Designing an antibody against excisionase

The target is excisionase: MNNTDVPIWEKYSLTLEEASKYFRIGEKKLRRLVEENPDADWFVMNGNRIQIKRKPFEKFFDTLNVI

The starting antibody variable domains are: VH: QVQLVQSGAEVKKPGASVKVSCKASGYTFTGYWLHWVRQAPGQGLEWMGRINPNDGKAKYAPRLQDRVTMTRDTSTSTVYMELSSLRSEDTAVYYCASLRNGEPYWGQGTTVTVSS VL: DVVMTQSPLSLPVTLGQPASISCKSSQSVVNIFGVSQLNWFQQRPGQSPRRLIYQASTRDPGVPDRFSGSGSGTDFTLKISRVEAEDVGVYYCLQQLRGLYLFGQGTRLEIK

The predicted pose of the binder on its target:
């Protein structure tokens, strides 16, 4: 058994690129979502980088009617 | 447990500036964007602005934009709010707060009195 | 130039009875994703504000279930199903749109 990367669907937090692929939301739109929702529980800042918390964002995404 | 502890009361003269501090503890400083809210005696709440403590970028209420500055010091887990050109109308309790959904926290408030 | 209007401004209520507070925005507070960014706060006498509800209807942890929020778009309601003595205070709505925040003027709840 070799070292294996964690699949996106098993990661706790995602980069914007990974979240863009997983949720099918453009990176620019994800960045705008963060900027417009500073109190959201579904992201964290890692320095200047945004990381999306996969499970909380799935729950948030489930409440949406429009992307 | 997250705590937001603010600096003590201030008495200022009109035209001066005041700088209020808010120290965060309990592992949340870099994950929580912090807000400043004030309340004049007998009045409602007024949102002043918020700061991202990771990069120090702030967004201010348009009414106060020309007089308010928010900064942070990551080494001490502290954010600051400075209000310049003080007027008697700026007499208020000033609160720092995290409004993160599901995890709100408030500072104890700092009374700033601008004597006429 | 969004305006938040609360009604009533003063709300005397008999202990044990329901209470209802309205908050209206001059423009929709629904973001591009259909989520109403409307919060409700309680401030008891002499205390810091406390959030009760976020995103129109979600209670923060530790908030009793007698508090409920409803509404969308421009019209929002906070309900207290059975008012208790500790509910005395001022209630504020707070909207968030594009990273800017605006409080309503407040509703003072008193036991009559």
């Amino acid at each position: 058994m070799n070292n294996t990367d964690v699949p996106i669907w098993e990661k706790y937090s995602l980069t914007l690129e990974e979240a863009s692929k997983y949720f099918r939301i453009g990176e620019k739109k994800l960045r705008r979502l963060v900027e417009e929702n500073p109190d959201a529980d579904w992201f964290v800042m890692n320095g200047n980088r945004i990381q999306i918390k996969r499970k909380p964002f799935e729950k948030f995404f489930d409440t949406l009617n429009v992307i | 447990q997250v705590q937001l502890v603010q600096s003590g009361a201030e008495v200022k003269k009109p035209g001066a500036s005041v700088k209020v501090s808010c120290k965060a503890s309990g592992y949340t400083f870099t994950g929580y964007w912090l807000h400043w809210v004030r309340q004049a005696p007998g009045q409602g709440l007024e949102w002043m602005g918020r700061i991202n403590p990771n990069d120090g970028k702030a967004k201010y209420a348009p009414r106060l934009q020309d007089r308010v500055t928010m900064t942070r010091d990551t080494s001490t887990s502290t954010v600051y709010m400075e209000l310049s050109s003080l007027r008697s109308e700026d007499t208020a309790v000033y609160y720092c707060a995290s409004l993160r959904n599901g995890e709100p926290y408030w500072g104890q408030g700092t009374t700033v009195t601008v004597s006429s | 130039d969004v305006v938040m209007t609360q009604s009533p401004l003063s709300l005397p209520v008999t202990l044990g009875q329901p209470a209802s507070i309205s908050c209206k925005s001059s423009q929709s507070v629904v973001n591009i994703f259909g989520v109403s960014q409307l919060n409700w706060f309680q401030q008891r006498p002499g205390q810091s504000p406390r959030r009760l509800i976020y995103q129109a209807s979600t209670r923060d942890p530790g908030v009793p279930d007698r508090f409920s929020g409803s509404g969308s778009g421009t019209d929002f309601t906070l309900k207290i199903s059975r008012v208790e003595a500790e509910d005395v205070g001022v209630y504020y709505c707070l909207q968030q749109l594009r990273g800017l925040y605006l409080f309503g003027q407040g509703t003072r709840l008193e036991i009559k």

The site runs from a target helix (Leu33 to Glu36) through a loop containing Pro38 and Asp39 into a strand (Phe43 to Met45), and includes a patch around Leu64. Residues are numbered sequentially along each chain. All structures and binding effects here are computed, not measured, and may be mistaken.

1. The first design changes heavy-chain tryptophan 33 to methionine, light-chain isoleucine 32 to leucine and light-chain phenylalanine 33 to tryptophan. The old tryptophan covers target Val34, Pro38, Phe43 and Met45, the isoleucine grazes Arg32 and Val66, and the phenylalanine rests on Leu33, Leu64 and Ile67. Predicted binding is essentially unchanged, so the starting design stays. The methionine keeps only Pro38, while the new tryptophan adds Arg32 and Glu36, so losses and gains may cancel.

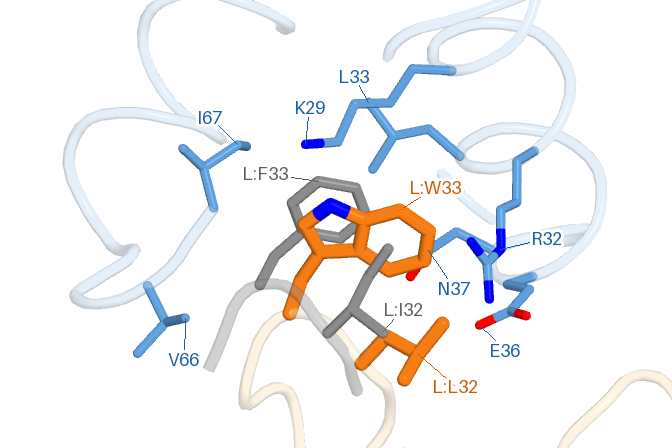
Light-chain phenylalanine 33 to tryptophan and isoleucine 32 to leucine near target Arg32, Leu33 and Glu36, with old side chains gray, new ones orange and target residues blue. Here and below, any dashes link polar atoms that lie close in one sampled model; the discussion ignores those that don't recur across predictions.

2. Next come heavy-chain glycine 31 to serine, heavy-chain leucine 99 to phenylalanine and light-chain glycine 99 to leucine. Gly31 has no lasting contact, Leu99 brushes target Asp39, and Gly99 lies beside Glu35, Glu36 and Pro38. The design is predicted to bind more weakly. Its placement is uncertain, though larger side chains at either position 99 could crowd the target.

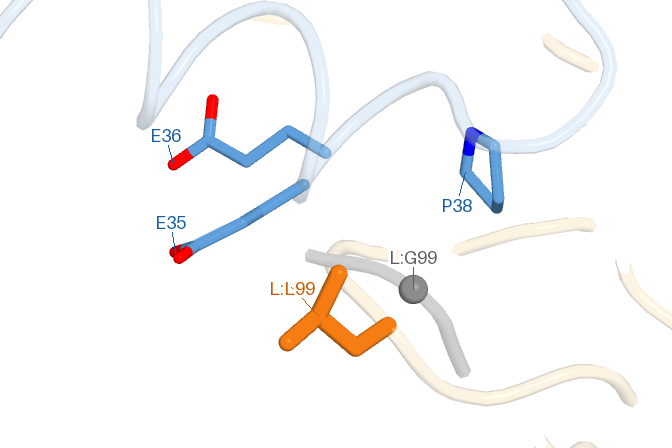
Light-chain glycine 99 to leucine beside target Glu35, Glu36 and Pro38.

3. Light-chain glycine 99 to leucine now joins heavy-chain asparagine 52 to aspartate and asparagine 101 to arginine. Asn52 skims target Met45, while Asn101 lies against Asp39 and shares a backbone hydrogen bond with it. These substitutions are predicted to destabilize the complex. No reliable structure emerges, so it is unclear whether the repeated leucine or the new charges matter.

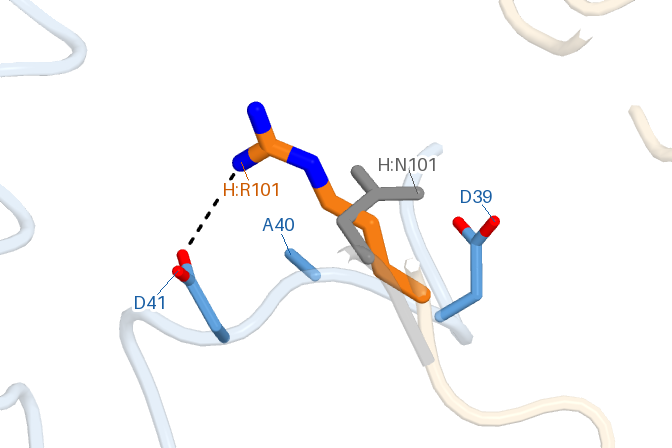
Heavy-chain asparagine 101 to arginine near target Asp39, Ala40 and Asp41.

4. This design changes heavy-chain asparagine 54 to phenylalanine, heavy-chain arginine 100 to aspartate and light-chain tyrosine 101 to histidine. Asn54 touches target Met45, and Arg100 hydrogen-bonds to the Phe43 backbone, near the similarly charged Lys53. Tyr101 rests on Pro38 and hydrogen-bonds to Asp39. Weaker binding is predicted, with no dependable binding geometry. Aspartate might suit Lys53, but it cannot donate arginine's hydrogen bond and would sit near target Asp39 and Asp41.

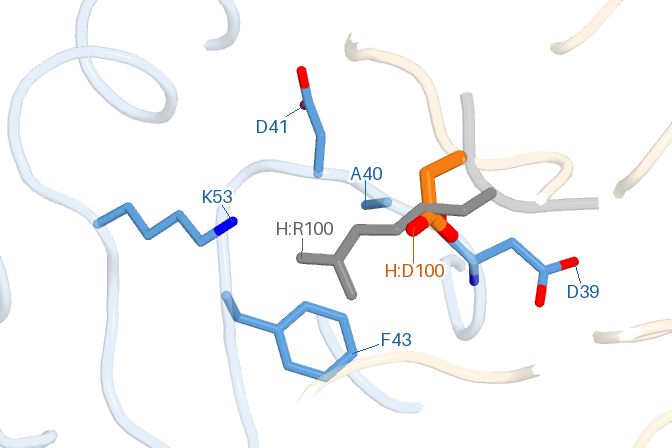
Heavy-chain arginine 100 to aspartate near target Asp39, Asp41, Phe43 and Lys53.

5. Heavy-chain arginine 50 to asparagine is combined with light-chain phenylalanine 33 to isoleucine and tyrosine 101 to proline. Arg50 only grazes target Glu35 and Pro38, whereas the two aromatic rings cover the Leu33 patch and Pro38. The combination is predicted to destabilize the complex. The model cannot settle on an arrangement, but removing both rings plausibly costs packing.

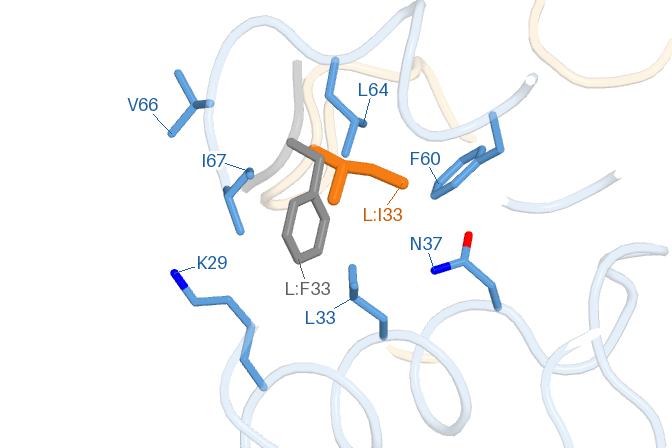
Light-chain phenylalanine 33 to isoleucine near target Leu33, Leu64 and Ile67.

6. The heavy-chain substitutions are tryptophan 33 to phenylalanine and asparagine 54 to serine, both at residues touching target Met45. The light-chain substitutions are phenylalanine 33 to tyrosine, at the Leu33 patch, and serine 36 to lysine, away from steady contact. This design is predicted to bind more tightly and becomes the best design so far. Heavy-chain Phe33 retains only Pro38, but Ser54 hydrogen-bonds to the target's Gly47 backbone. Light-chain Tyr33 trades Leu64 for Arg32 and Glu36, and light-chain Gln37 gains a bond to the Glu36 backbone. These added bonds may explain the gain, though no single substitution can be credited.

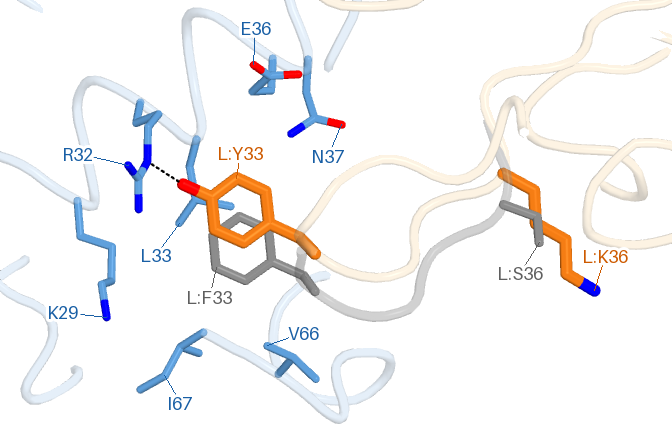
Light-chain phenylalanine 33 to tyrosine and serine 36 to lysine, with target Arg32, Leu33 and Glu36.

7. On this new background, heavy-chain phenylalanine 33 to leucine, asparagine 52 to glutamate and leucine 99 to glutamate accompany light-chain glycine 99 to valine. Phe33 rests on target Pro38, and the others lightly touch Met45, Asp39 and Glu35, respectively. The design is predicted to bind much more weakly. Its position on the target is unresolved, but adding two negative charges near an acidic site is a plausible liability.

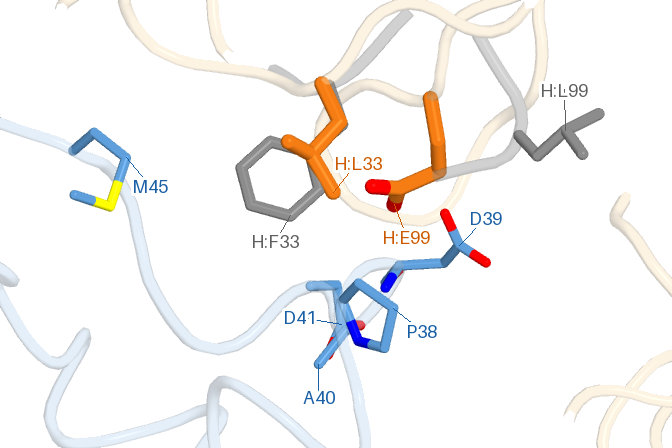
Heavy-chain phenylalanine 33 to leucine and leucine 99 to glutamate near target Pro38 and Asp39, with the variant overlaid on the earlier design's pose.

8. Light-chain isoleucine 32 to leucine is tested alone, at a residue that now packs against target Arg32. It is predicted to destabilize the complex. Leucine merely brushes Val66, and the bond from heavy-chain Ser54 to Gly47 also disappears. Isoleucine's branching probably fits Arg32 better here, an advantage that would matter less in design 1, where the original contact is faint.

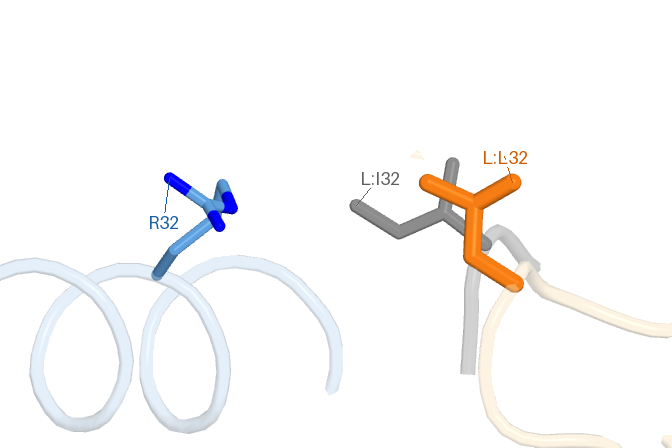
Light-chain isoleucine 32 to leucine beside target Arg32.

9. This design changes heavy-chain glycine 31 to arginine, heavy-chain asparagine 101 to histidine and light-chain alanine 56 to valine. Gly31 skims target Val44 and Met45, Asn101 holds Asp39, and Ala56 has no consistent contact. Together they are predicted to stabilize the complex, giving a new best design so far. His101 preserves the Asp39 contacts, while Arg31 and Val56 make no steady ones. Heavy-chain Phe33 gains Phe43 and light-chain Gly99 forms a backbone bond with Glu36, although some contacts elsewhere lapse. The benefit may come indirectly from a shift in how the antibody sits.

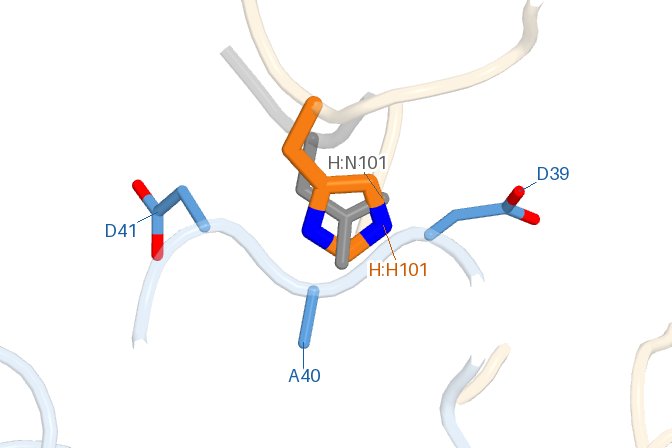
Heavy-chain asparagine 101 to histidine near target Asp39, Ala40 and Asp41.

10. Three light-chain substitutions follow: valine 35 to proline, glycine 99 to arginine and tyrosine 101 to asparagine. Val35 grazes target Thr63 and Leu64, Gly99 bonds to Glu36, and Tyr101 holds Pro38 and Asp39. The prediction is weaker binding. Pro35 reaches Phe60, but Arg99 and Asn101 lose steady contact, and light-chain Gln96 switches its bond from Glu36 to Asp39. The looser hold on the end of the helix and the loop probably outweighs the new packing.

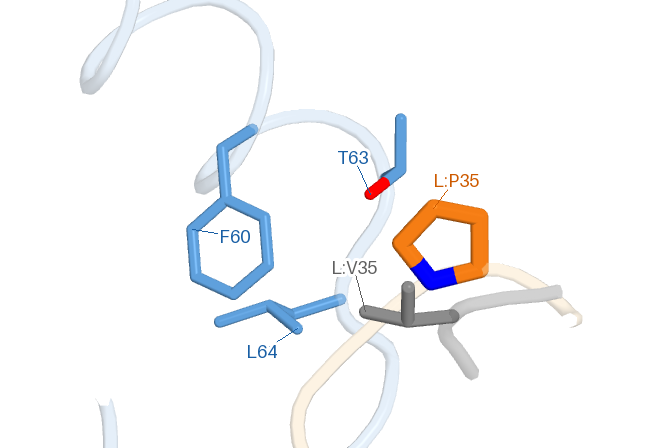
Light-chain valine 35 to proline near target Phe60, Thr63 and Leu64.

11. Again in the light chain, the changes are tyrosine 33 to valine, valine 35 to phenylalanine and tyrosine 101 to isoleucine. Tyr33 covers target Leu33 and Leu64 and shares a backbone bond with Asn65, Val35 lies near Leu64, and Tyr101 spans Pro38 and Asp39. The design is predicted to destabilize the complex severely. Val33 makes only glancing contacts, and Phe35 and Ile101 make no lasting ones. The smaller aliphatic side chains apparently cannot replace the two tyrosines.

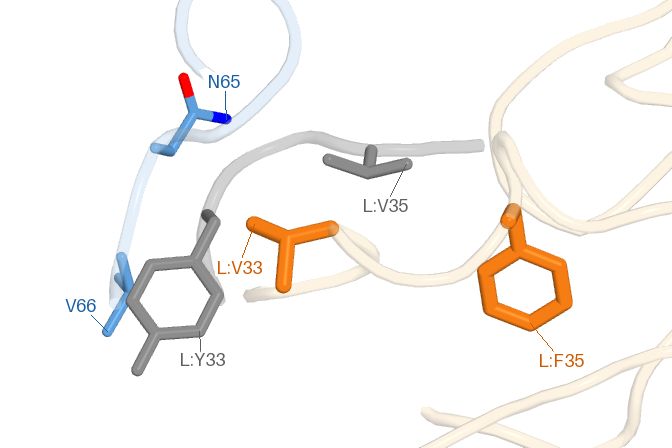
Light-chain tyrosine 33 to valine and valine 35 to phenylalanine near target Asn65 and Val66, with the old antibody overlaid on the new pose.

12. Heavy-chain threonine 30 to valine and asparagine 52 to threonine alter two residues that brush target Met45. Light-chain arginine 98 to glutamine and glycine 99 to serine alter two that engage Glu36. This design is predicted to bind more weakly. Val30 still skims Met45 and Thr52 drifts out of contact. Gln98 scarcely reaches Glu36, Ser99 lacks the backbone bond, and light-chain Tyr101 slips off Pro38, suggesting that this antibody loop fits less closely.

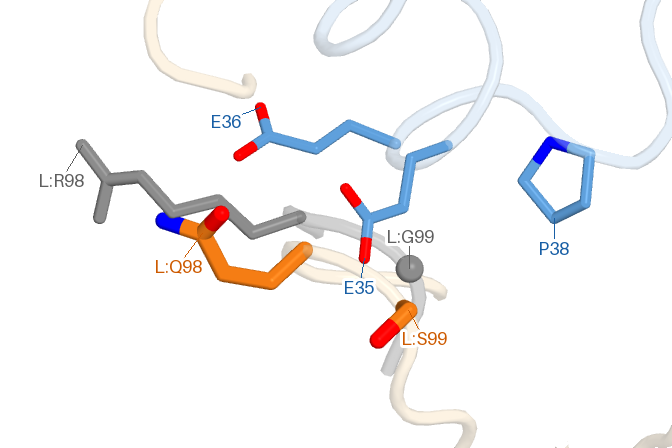
Light-chain glycine 99 to serine and arginine 98 to glutamine near target Glu35, Glu36 and Pro38.

13. Here heavy-chain serine 54 to aspartate and leucine 99 to isoleucine join light-chain tyrosine 33 to glutamate and arginine 98 to serine. The heavy-chain pair lightly touch the target near Met45 and Asp39, while Tyr33 covers Leu33 and Leu64 and Arg98 lies against Glu36. Far weaker binding is predicted, and no trustworthy structure results. Glutamate is probably a poor partner for two leucines, and the antibody becomes more negative near Glu36.

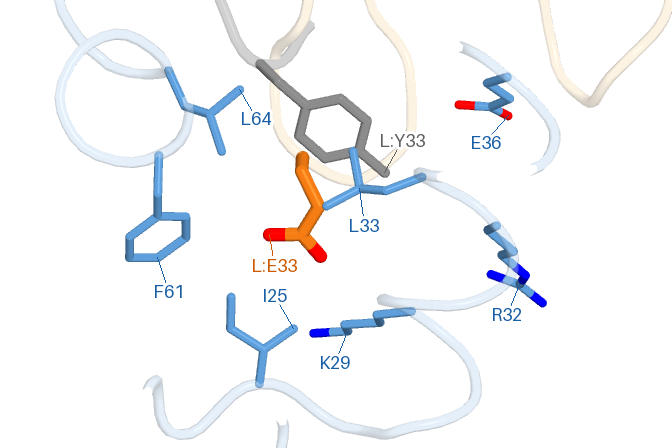
Light-chain tyrosine 33 to glutamate near target Leu33, Glu36 and Leu64.

14. Light-chain glutamine 96 to asparagine shortens a side chain that hydrogen-bonds to the target's Glu36 backbone. This substitution is predicted to stabilize the complex and is carried forward in the best design so far. Asn96 keeps the bond, and light-chain Tyr33 gains its own hydrogen bond to Glu36. The shorter amide may let the light chain settle more snugly against the helix.

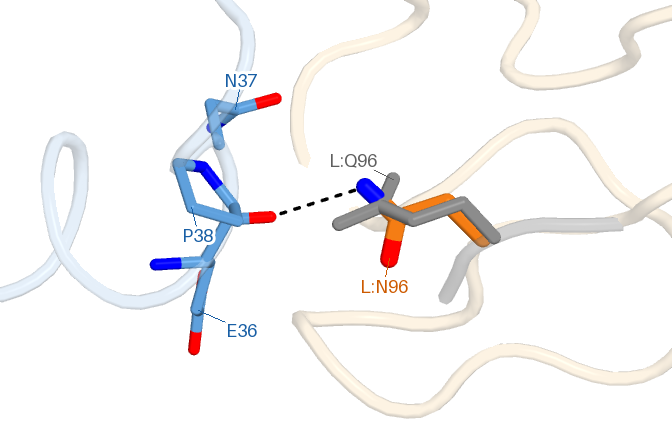
Light-chain glutamine 96 to asparagine beside target Glu36, Asn37 and Pro38.

15. The heavy chain receives arginine 50 to tyrosine, serine 54 to alanine, leucine 99 to tryptophan and arginine 100 to lysine. The arginines bond to the backbones of target Glu35 and Phe43, respectively, Ser54 rests on Met45, and Leu99 grazes Asp39. The design is predicted to bind more weakly. Ala54 loosens on Met45, yet Tyr50 keeps its bond and adds Pro38, Trp99 bonds to Asp39, and Lys100 bonds to Ala40 and Phe43. These richer contacts do not explain the outcome.

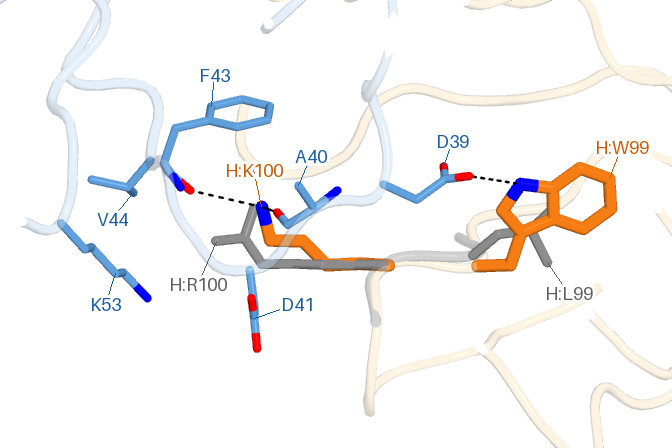
Heavy-chain arginine 100 to lysine and leucine 99 to tryptophan near target Asp39, Ala40 and Phe43.

16. Heavy-chain aspartate 55 to glutamate comes with light-chain glycine 99 to alanine and tyrosine 101 to histidine. Asp55 skims target Asn48, Gly99 bonds to Glu36, and Tyr101 holds Pro38 and Asp39. The set is predicted to destabilize the complex strongly. Glu55 approaches the negative Glu35, and His101 only brushes Asp39. Ala99 packs against Glu36 and Pro38 without the backbone bond, and light-chain Tyr33, Asn96 and Arg98 lose their hold on Glu36. Both repulsion and the disrupted network probably contribute.

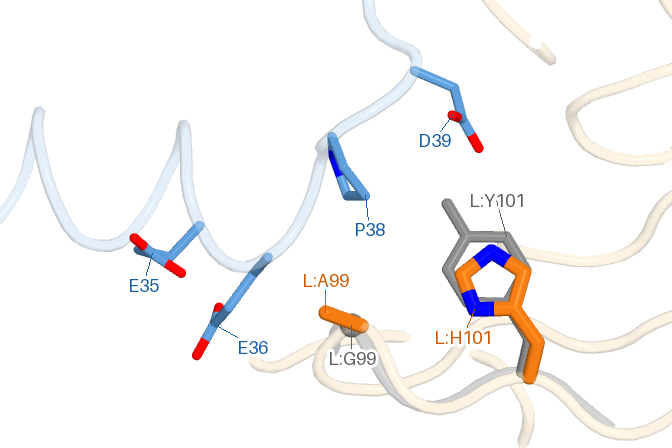
Light-chain glycine 99 to alanine and tyrosine 101 to histidine near target Glu36, Pro38 and Asp39.

17. Light-chain valine 35 to leucine enlarges a residue that now rests on target Phe60. Predicted binding stays about level, and the best design so far keeps valine. Leucine makes the same contact, so either hydrophobic side chain seems sufficient.

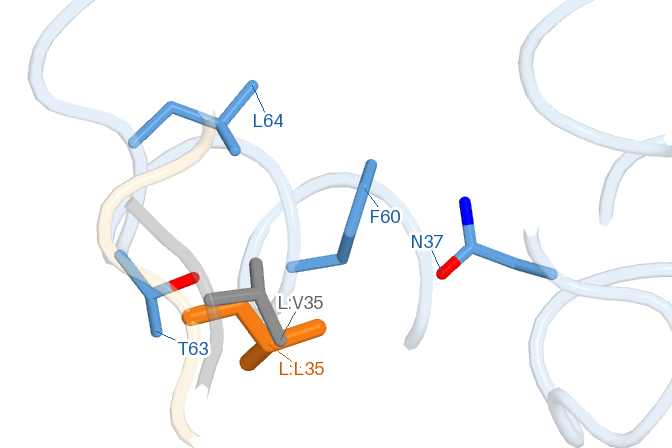
Light-chain valine 35 to leucine near target Phe60, Thr63 and Leu64.

18. Heavy-chain histidine 101 to tyrosine is combined with light-chain tyrosine 33 to phenylalanine and tyrosine 101 to isoleucine. His101 lies against target Asp39 and Ala40, while the tyrosines supply packing and hydrogen bonds to Glu36 and Asp39, respectively. The design is predicted to bind far more weakly. Its binding mode is uncertain, but neither light-chain replacement has a hydroxyl to maintain those bonds.

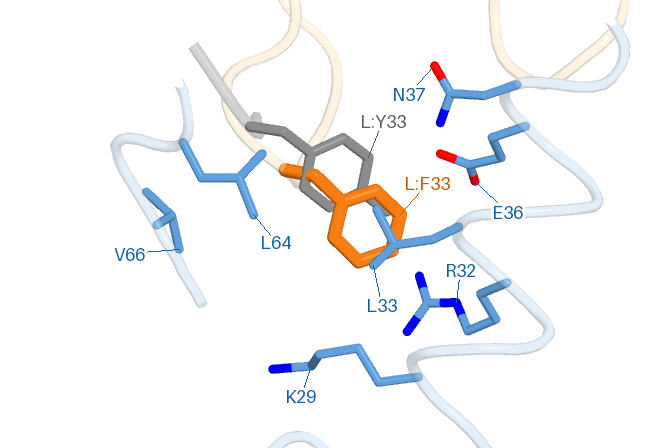
Light-chain tyrosine 33 to phenylalanine near target Leu33, Glu36 and Leu64.

The best overall is design 14, which includes the substitutions from designs 6 and 9. It is predicted to bind far more tightly than the start, with moderate confidence in the modelled interface.

Its sequence is: VH: QVQLVQSGAEVKKPGASVKVSCKASGYTFTRYFLHWVRQAPGQGLEWMGRINPSDGKAKYAPRLQDRVTMTRDTSTSTVYMELSSLRSEDTAVYYCASLRHGEPYWGQGTTVTVSS VL: DVVMTQSPLSLPVTLGQPASISCKSSQSVVNIYGVKQLNWFQQRPGQSPRRLIYQVSTRDPGVPDRFSGSGSGTDFTLKISRVEAEDVGVYYCLQNLRGLYLFGQGTRLEIK

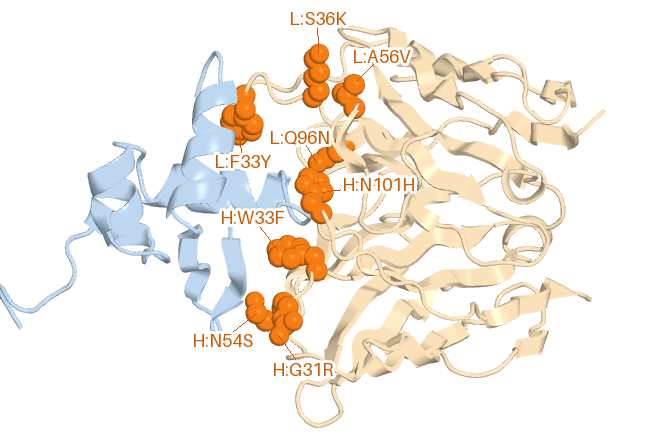
The final complex, with the target pale blue, the antibody pale orange and side chains that differ from the start as orange spheres.

The predictions favor an antibody that surrounds target Glu36, Pro38 and Asp39. In the light chain, Tyr33 covers Leu33 and Leu64 while bonding to Glu36, and Arg98 supplies a salt bridge to that glutamate. Position 96 prefers the short amide of asparagine, and Gly99 makes a backbone bond to Glu36. Tyr101 offers a ring for Pro38 and a hydroxyl for Asp39, Gln37 bonds to Asn37, and valine or leucine at 35 suits Phe60. In the heavy chain, aromatic Phe33 covers Pro38 and Phe43, His35 and His101 hold Asp39, Arg50 and Arg100 bond to the target backbone, and Ser54 meets Met45.

The predictions disfavor adding negative charge near this acidic site, putting a non-aromatic residue at light-chain 33, and replacing light-chain Gly99 or Tyr101. Every design making such a change is predicted to bind more weakly, although each also carries other substitutions, so these remain inferences.